# A helical minibinder on the strands and helix of an HTH crp-type protein

The surface covered by this binder consists of several β-strands, their neighbouring loops and a short stretch of helix, with nonpolar side chains lying among polar and charged ones. It belongs to an HTH crp-type domain-containing protein from Aureimonas, and the binder is a helical miniprotein of 64 residues. All structures here are predictions, and every verdict on binding is computed from them rather than measured.

Target sequence: MHMLYQPSGAQMLARKLSGIGNLLPEDEAAIASLEMTVMNVGAGHLIAEEGSSPRHCCVIIAGLACRYKILVDGKRQIMSFHTPGDFPDFYSLHVDVMDHSLAAATPCQLGLVPHSIFRQWVRRHPHLANLLWRDTLIDGSMFREWIVNVGRRPGPRRICHLLCELAVRLENVGLAEAGRIPFPLTQSDLSDAVGLSVVHVNRVLQDLKSQNIVLFHNKEAVIADWPKLRAMAQFDGAYLHLKDGGRQLRHFRI

Starting binder: NFIEELLDLAYDNGYIDDKEYLKFFRVYIKYFKGYDSDDSDDSEDEEEIEKIFKKLVEFYKEYN

Co-folded model of the target and the binder:
């Protein structure tokens, strides 16, 4: 059996924030001081339900989560996917009622943080509060890009664009290896994210496979031809507002 | 939920500190919500949890 080092919730949060801003040594120490209650949940677990008023929020330590709404006709619209390092619901500290649901899209490890604890922690660390604010603004930038994606891009391009975004975001938190990313999302999840039928999604994925652009196997995706996938998506990663890679070059150039 | 609300009120009013809150919250989440955590089962914490619960009950009586 292969023993793997498992980053803590604090480590994952620090990885995420270091991709969008400069962490001072005091910021790193402050993040390490944020005690999380670690919970393992299965796929489909409802983390926060639309209409509820949660008293805690979470960092994604492992797995993928999604934000979604259920429409009056029973159809699901996924509005975002969340990767490890994301803190997708800390806004619930400031907005009393959830206007959408947050759930585990895959089996997840979560770092729970009670609102009262987090409120005091944020007050003690104003530089981190500014980084979290920046993270929220970038989240908004991604929502705007998703609107463009589902509103104006042709079907195959929507899927290619989402794949590019996920690849870049997963690499930013250290979860890409030689073009390989975790990709345990179902075709139904993709269908609900990009507003295409499952049949259409399946066809696009088969076309990518047949062209040797992306290979899907065992809940992973291997992006064999990033330049071509990027071109098909017309992907420009500027909206992610990631720092230059510093000393390391990106495999997935944005 | 009443337990989480009581924790928040006691904490916000200075009746329990960060450490007490988090210790009780971890046990509450594990045993009453049924989530699996990274726990090491430590029965010595039962006395400390009981002390914290008593503080919460005293706070509730005093606050109301």
């Amino acid at each position: 059996m292969h023993m793997l080092y498992q980053p803590s919730g604090a480590q994952m949060l620090a990885r995420k924030l270091s991709g969008i801003g400069n962490l001072l040594p005091e910021d790193e120490a402050a993040i390490a001081s944020l005690e999380m209650t670690v919970m393992n949940v299965g796929a489909g677990h409802l983390i926060a339900e639309e209409g509820s008023s949660p008293r805690h929020c979470c960092v994604i330590i492992a797995g993928l989560a999604c934000r979604y709404k259920i429409l009056v006709d029973g159809k699901r619209q996924i509005m975002s996917f969340h990767t490890p390092g994301d803190f997708p619901d800390f806004y619930s500290l400031h907005v009393d009622v959830m206007d959408h649901s947050l759930a585990a899209a895959t089996p997840c490890q979560l770092g729970l943080v009670p609102h009262s604890i987090f409120r005091q922690w944020v007050r003690r660390h104003p530089h981190l509060a500014n980084l979290l604010w920046r993270d929220t603004l970038i989240d908004g930038s991604m929502f705007r890009e998703w609107i463009v994606n589902v509103g104006r891009r042709p079907g195959p391009r929507r899927i290619c664009h989402l794949l590019c975004e996920l690849a870049v975001r997963l690499e930013n938190v250290g979860l890409a290896e030689a073009g390989r990313i975790p990709f345990p999302l179902t075709q139904s999840d993709l269908s609900d994210a990009v507003g295409l039928s499952v049949v259409h999604v399946n066809r696009v994925l088969q076309d990518l496979k047949s062209q040797n652009i992306v290979l899907f196997h065992n809940k992973e995706a291997v992006i064999a031809d990033w330049p071509k996938l990027r071109a098909m998506a017309q992907f420009d990663g500027a909206y992610l507002h990631l720092k230059d890679g510093g000393r390391q070059l990106r495999h997935f150039r944005i | 939920n009443f337990i989480e609300e009581l924790l928040d009120l006691a904490y916000d009013n200075g009746y329990i500190d960060d450490k007490e809150y988090l210790k009780f919250f971890r046990v509450y989440i594990k045993y009453f919500k049924g989530y699996d955590s990274d726990d090491s089962d430590d029965s010595e914490d039962e006395e400390e949890i009981e002390k914290i619960f008593k503080k919460l009950v005293e706070f509730y009586k005093e606050y109301n």

Initially, binder helix 1 meets target R55, S116, I117 and Q120. Helix 2 runs across target E35, T37, H56, L112, P114 and I117, and the following loop reaches target M39, V41 and H45. Each mutant is made from, and compared with, the incumbent, the best design so far. Substitutions are always in the binder.

## The helices and the edges of the site

The first mutant changes L to S at position 7 and D to K at position 18. L7 has no steady target contact, while D18 lies against target I117. Predicted binding is greatly improved, and this becomes the incumbent. K18 keeps the I117 contact and forms a salt bridge with target E35, despite the nearby positive charge of target R124. Binder Y11 and D12 gain hydrogen bonds to target Q120 and S116 respectively, while binder D8 loses its bond to S116. The charge reversal plausibly helps, though S7, still out of contact, may contribute indirectly.

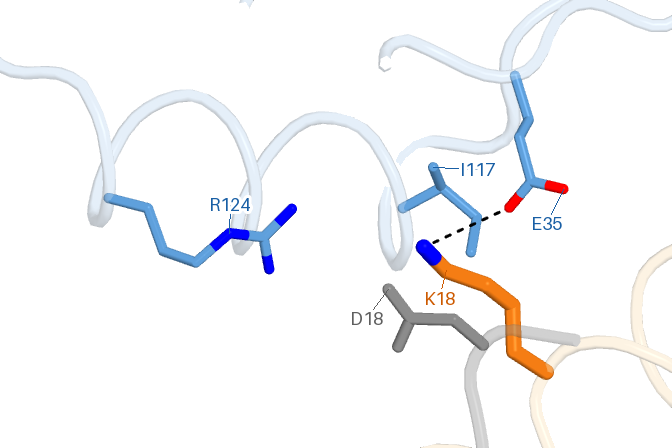
D to K at position 18 beside target E35, I117 and R124, with the old side chain gray, the new one orange and target residues blue. Here and below, any dashes link polar atoms that lie close in one sampled model; a bond that most other predictions lack is treated as absent in the text.

Next come E to A at position 4, G to L at position 34 and D to S at position 36. E4 rests on target R55, G34 grazes target H45, and D36 makes a backbone-to-backbone hydrogen bond with target N40. The mutant is expected to be a much weaker binder. A4 hydrogen-bonds to R55 through backbone and L34 still grazes H45, but S36 loses N40, and binder R26 and I29 leave target M39. Replacing a flexible glycine may have distorted the loop.

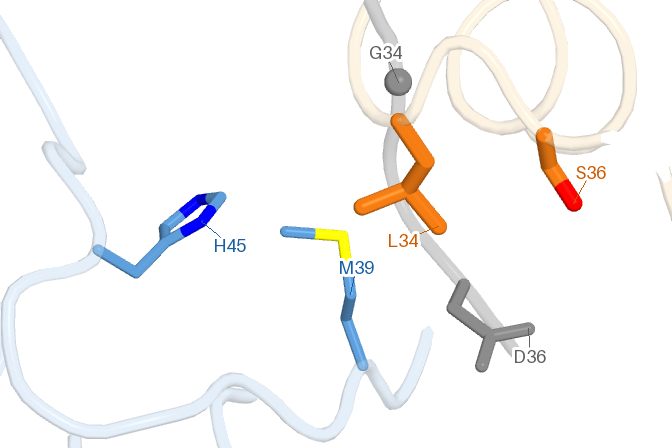
D to S at position 36 and G to L at position 34 near target M39 and H45, with the old binder laid onto the new pose.

Now consider D to E at position 12, I to V at position 29 and K to E at position 33. D12 hydrogen-bonds to target S116, I29 touches target M39, H56 and L112, and K33 brushes target H45. The combination is expected to enhance affinity and becomes the incumbent. The longer E12 keeps S116 and reaches target R119 for a salt bridge. V29 gives up H56, which now hydrogen-bonds to E33, and E33 also makes a backbone hydrogen bond with H45. These polar links may explain the gain, but no substitution is isolated.

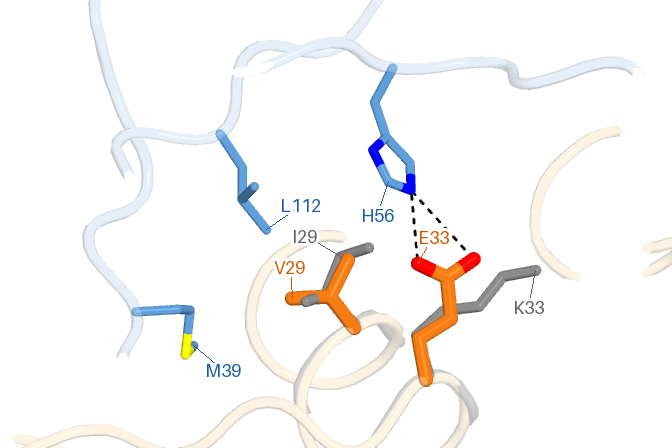
I to V at position 29 and K to E at position 33, with target M39, H56 and L112.

## The end of helix 2 and the loop

K to E at position 30 is paired with D to K at position 36. K30 skims target M39, and D36 holds target N40 through backbone. Predicted binding is unchanged, so the incumbent stays. E30 settles against M39, and K36 keeps the N40 bond, which needs no particular side chain.

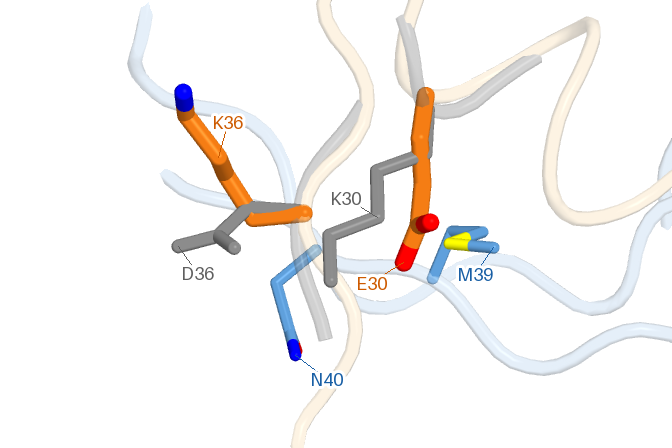
D to K at position 36 and K to E at position 30, with target M39 and N40.

F to N at position 32 and D to E at position 45 replace residues with no steady target contact. This mutant underperforms in silico. Neither new residue engages the target, so contacts offer no explanation.

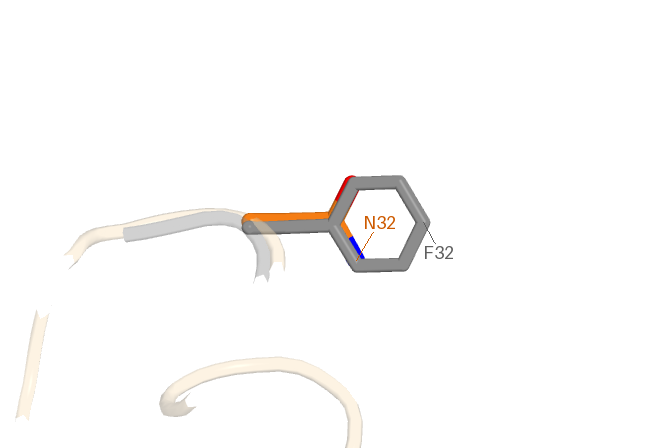
F to N at position 32, with no target residue close enough to draw.

V to L at position 29 comes with I to T at position 52. V29 sits on target M39 and L112, whereas I52, in helix 3, is off the interface. The pair is predicted to be neutral. L29 adds target T37 and H56, but binder Y11 stops packing against target Q120 and binder L22 leaves target I117. The gains and losses may cancel.

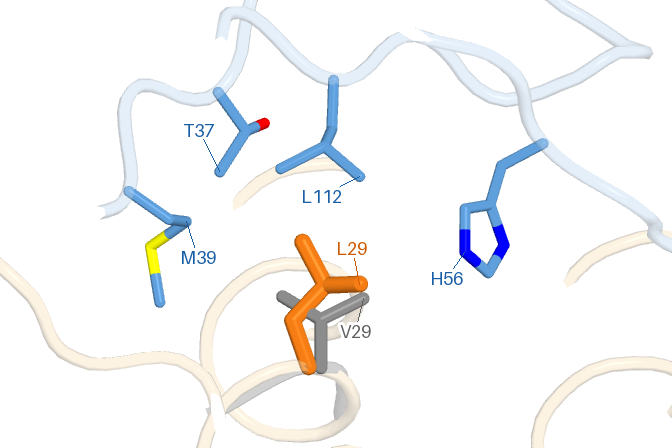
V to L at position 29 among target T37, M39, H56 and L112.

The next mutant combines D to K at position 36, which bonds to target N40, with D to E at position 45, which lacks a target partner. Affinity is expected to stay about the same. The backbone bond survives, and binder K30 settles on target M39. Since E45 is tolerated here, the earlier loss probably arose at position 32, where phenylalanine may support the binder's own fold.

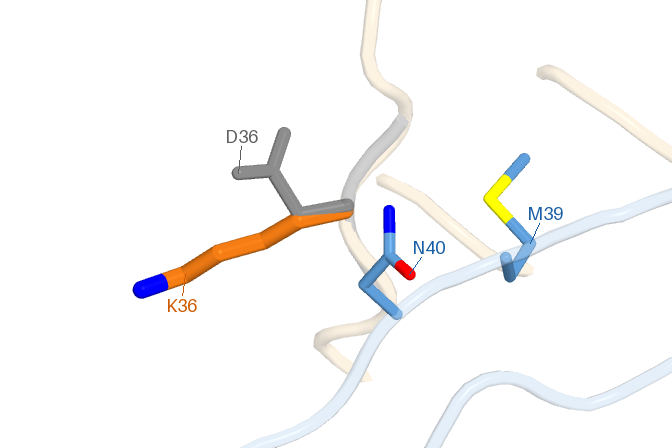
D to K at position 36, with target M39 and N40.

## Helix 2 over the strands

E to Q at position 4 accompanies F to Y at position 25. E4 leans on target R55, and F25 nestles among target T37, H56, L112 and P114. These substitutions are expected to reduce affinity sharply. Both new residues keep those contacts, and Y25 even hydrogen-bonds to H56. The contacts leave the loss unexplained, though burying a hydroxyl or removing a negative charge near R55 could be costly.

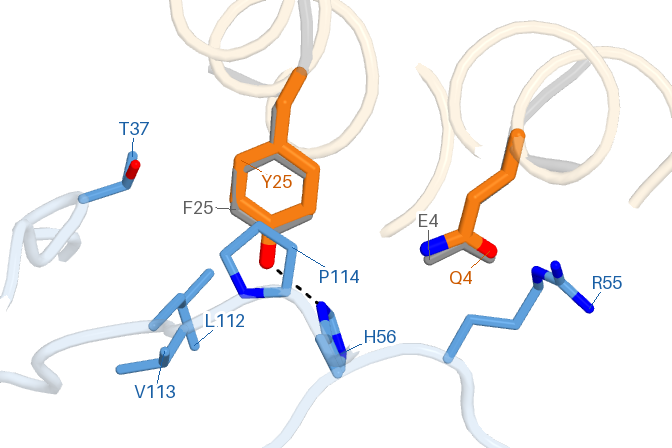
F to Y at position 25 and E to Q at position 4, with target T37, R55, H56, L112 and P114.

Another mutant carries F to W at position 25, D to E at position 36 and K to R at position 51. F25 fills its hollow by target L112 and P114, D36 bonds to target N40, and K51 has no steady partner. Predicted binding is greatly reduced. W25 and E36 retain the old contacts, but binder V29 loses target M39 and L112, and binder R26 leaves M39 while gaining a hydrogen bond to target T37. The larger ring may prop the helix away from the strands.

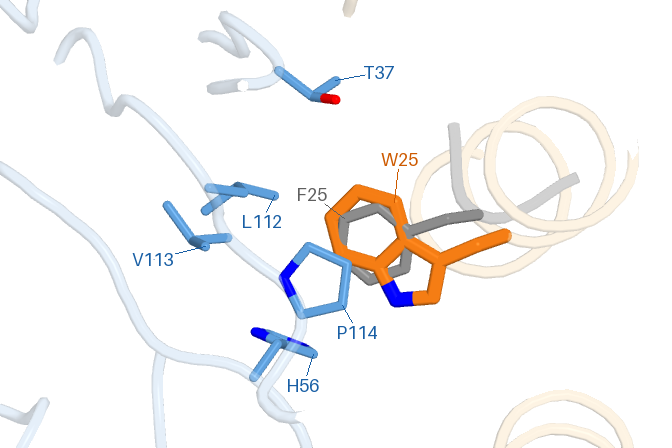
F to W at position 25 among target T37, H56, L112 and P114.

V to L at position 29, over target M39 and L112, is now joined by E to K at position 50 and I to T at position 52, both away from the target. The set is predicted to be neutral. L29 again adds target T37 and H56 as contacts with target Q120 and I117 lapse elsewhere. The helix 3 residues remain uninvolved.

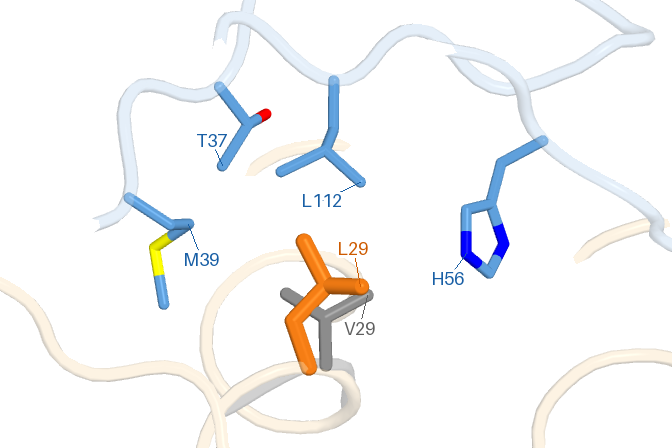
V to L at position 29, with target T37, M39, H56 and L112.

## Along the paired helices

Y to I at position 11 and E to Y at position 12 alter helix 1. Y11 covers target S116, I117 and Q120, hydrogen-bonding to the last, while E12 engages target S116 and R119. The mutant underperforms badly in silico. Neither replacement holds a steady contact, and binder Y21 loses S116. Isoleucine lacks tyrosine's reach and hydroxyl, and tyrosine lacks glutamate's charge, which probably loosens the grip on the target helix.

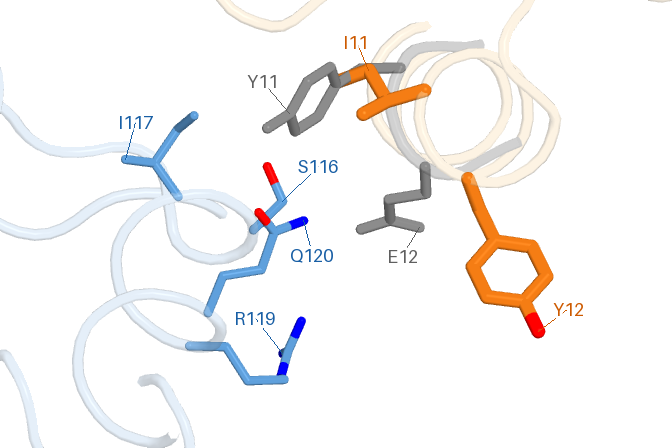
Y to I at position 11 and E to Y at position 12, facing target S116, I117, R119 and Q120.

V to L at position 29, on target M39 and L112, is tried with E to D at position 58, outside the interface. Predicted binding is essentially unchanged. L29 makes the same trade as before, and binder F25 picks up target V113. Extra contacts evidently need not improve a design.

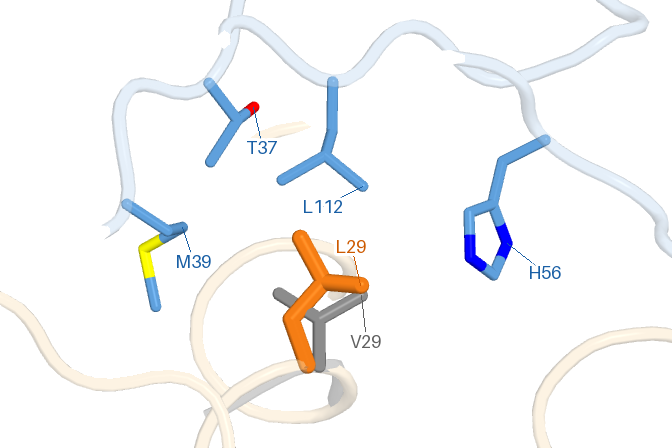
V to L at position 29 beside target T37, M39, H56 and L112.

E to Q at position 4 is next paired with Y to L at position 21. E4 touches target R55, and Y21 spans target P114, S116 and I117. A far weaker binder is expected. The prediction cannot place the mutant reliably, so its contacts are unknown. Leucine may cover this patch poorly, but Q4 is also a suspect.

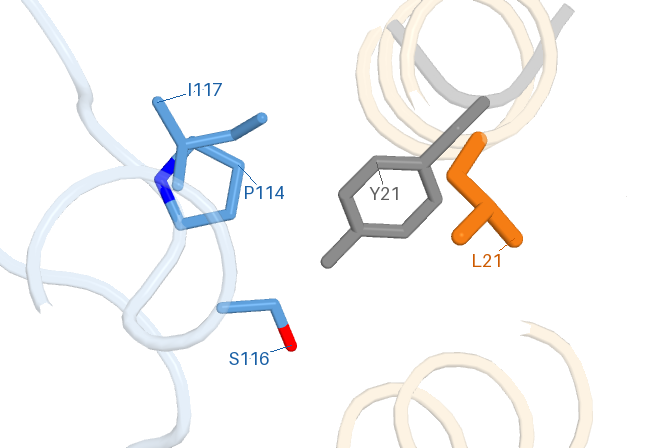
Y to L at position 21 near target P114, S116 and I117, with the mutant laid onto the earlier design's pose.

R to V at position 26 comes with E to S at position 33. R26 lies across target T37 and M39, and E33 hydrogen-bonds to target H45 and H56. The pair is predicted to be strongly deleterious. V26 reaches only T37, S33 has no steady contact, and binder D36 loses target N40, although binder K30 gains M39. The shorter side chains probably leave this end poorly anchored.

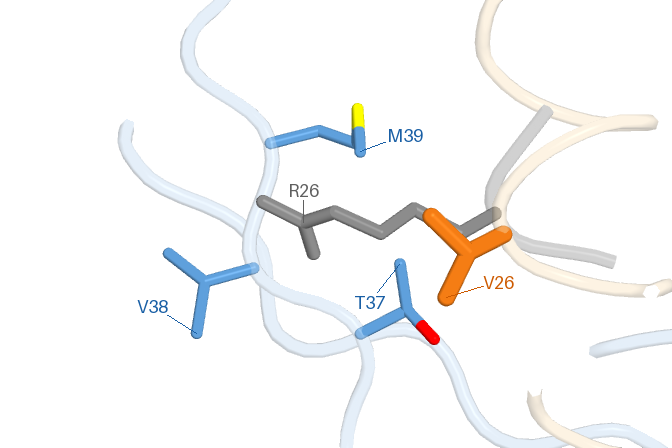
R to V at position 26, with target T37, V38 and M39.

## The aromatic side chains and the loop

F to Y at position 25 is combined with D to N at position 38. F25 contacts target T37, H56, L112 and P114, and D38 hydrogen-bonds to target N40. Predicted binding falls steeply. Y25 bonds to H56 but loses T37 and L112, N38 only grazes N40, and binder R26 and V29 leave target M39. The hydroxyl may fit poorly here, though the lost loop bond could also matter.

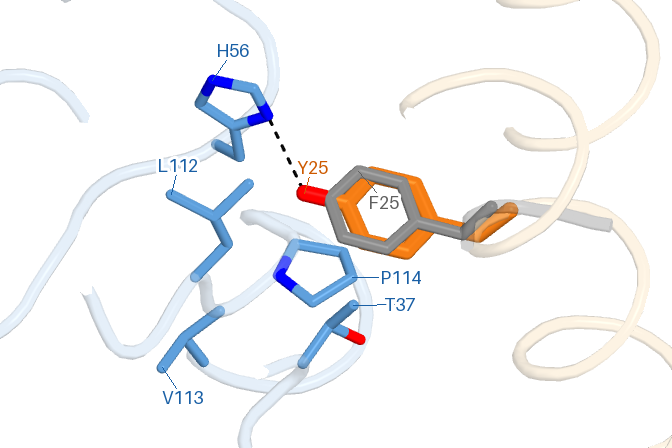
F to Y at position 25 among target T37, H56, L112 and P114.

Next are F to M at position 25, Y to M at position 35 and D to T at position 38. F25 occupies its hollow, Y35 lies on target M39, V41, H45 and L112, and D38 bonds to target N40. Affinity is expected to be much lower. No dependable binding pose emerges, perhaps because flexible methionines cannot reproduce the broad, rigid faces of the rings.

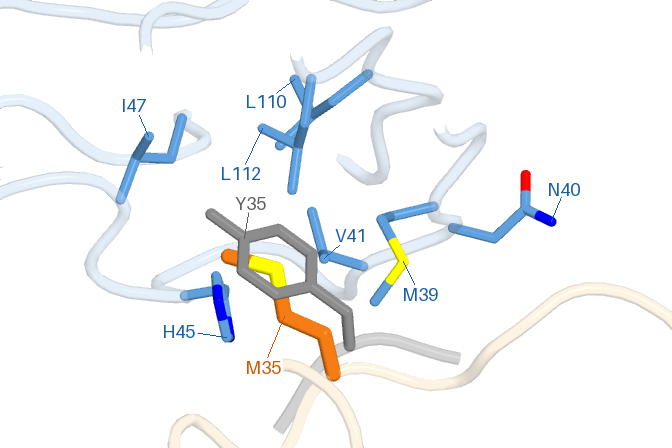
Y to M at position 35, with target M39, V41, H45 and L112.

D to Q at position 8, Y to F at position 21 and V to Y at position 29 span both helices. D8 forms a salt bridge with target R55, Y21 covers target P114, S116 and I117, and V29 touches target M39 and L112. This mutant heavily underperforms in silico. Its placement is uncertain, and the lost charge, the missing hydroxyl or crowding at position 29 could each be responsible.

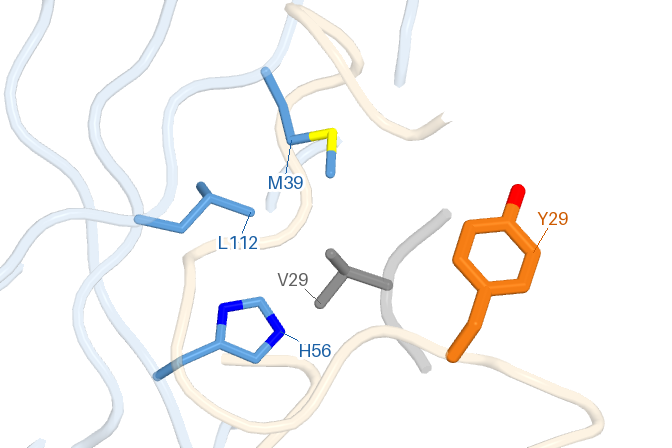
V to Y at position 29 near target M39, H56 and L112, with the mutant laid onto the earlier design's pose.

F to Y at position 25 also appears with Y to F at position 35 and D to N at position 36. F25 and Y35 both touch target L112 among their other neighbours, and D36 bonds to target N40. The combination is predicted to be strongly deleterious. F35 preserves the tyrosine's packing, but N36 loses N40, Y25 again bonds to target H56 while leaving T37 and L112, and binder E33 loses its hydrogen bonds. Y25 may compete with E33 for H56, although it is never tested alone.

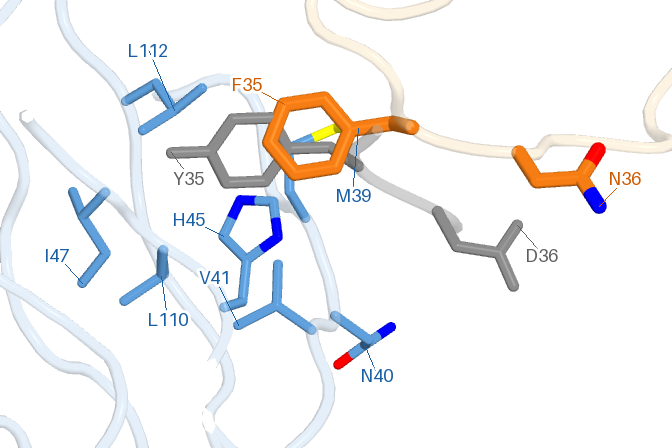
Y to F at position 35 and D to N at position 36, with target M39, N40, V41, H45 and L112.

## The interface as a whole

The best design is the third mutant, which carries S7, E12, K18, V29 and E33. It is expected to be a much stronger binder than the start, and its interface is predicted with confidence.

Final binder: NFIEELSDLAYENGYIDKKEYLKFFRVYVKYFEGYDSDDSDDSEDEEEIEKIFKKLVEFYKEYN

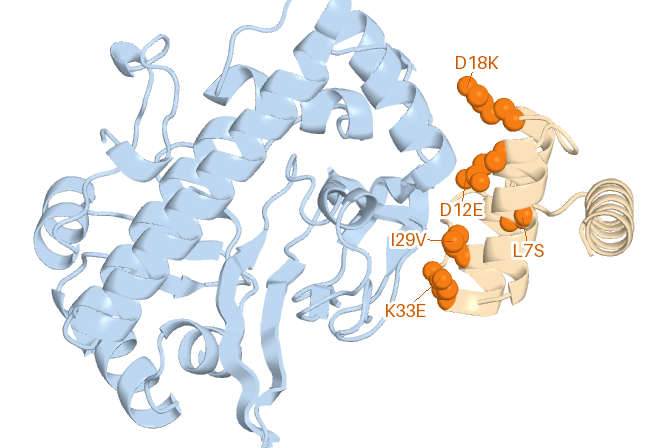
The final complex, with the target pale blue, the binder pale orange and side chains that differ from the start as orange spheres.

Most of these lessons are inferred from combined substitutions. At the centre, the predictions favor phenylalanine at binder position 25, against target T37, H56, L112 and P114, with valine or leucine at 29. They favor aromatic cover from binder Y11 and Y21 on the target helix, and from binder Y35 on the strands. Around this core they favor complementary charges: binder E4 and D8 near target R55, binder E12 toward target R119, and binder K18 toward target E35. Binder R26 and E33 supply the reach to target M39 and H56, while the backbone at 36 and the aspartate at 38 hold target N40.

The predictions argue against tyrosine or tryptophan at binder position 25, shorter side chains at 26 and 33, replacing the interface aromatics with aliphatic residues, and changes that disturb F32 or pull the loop away from target N40.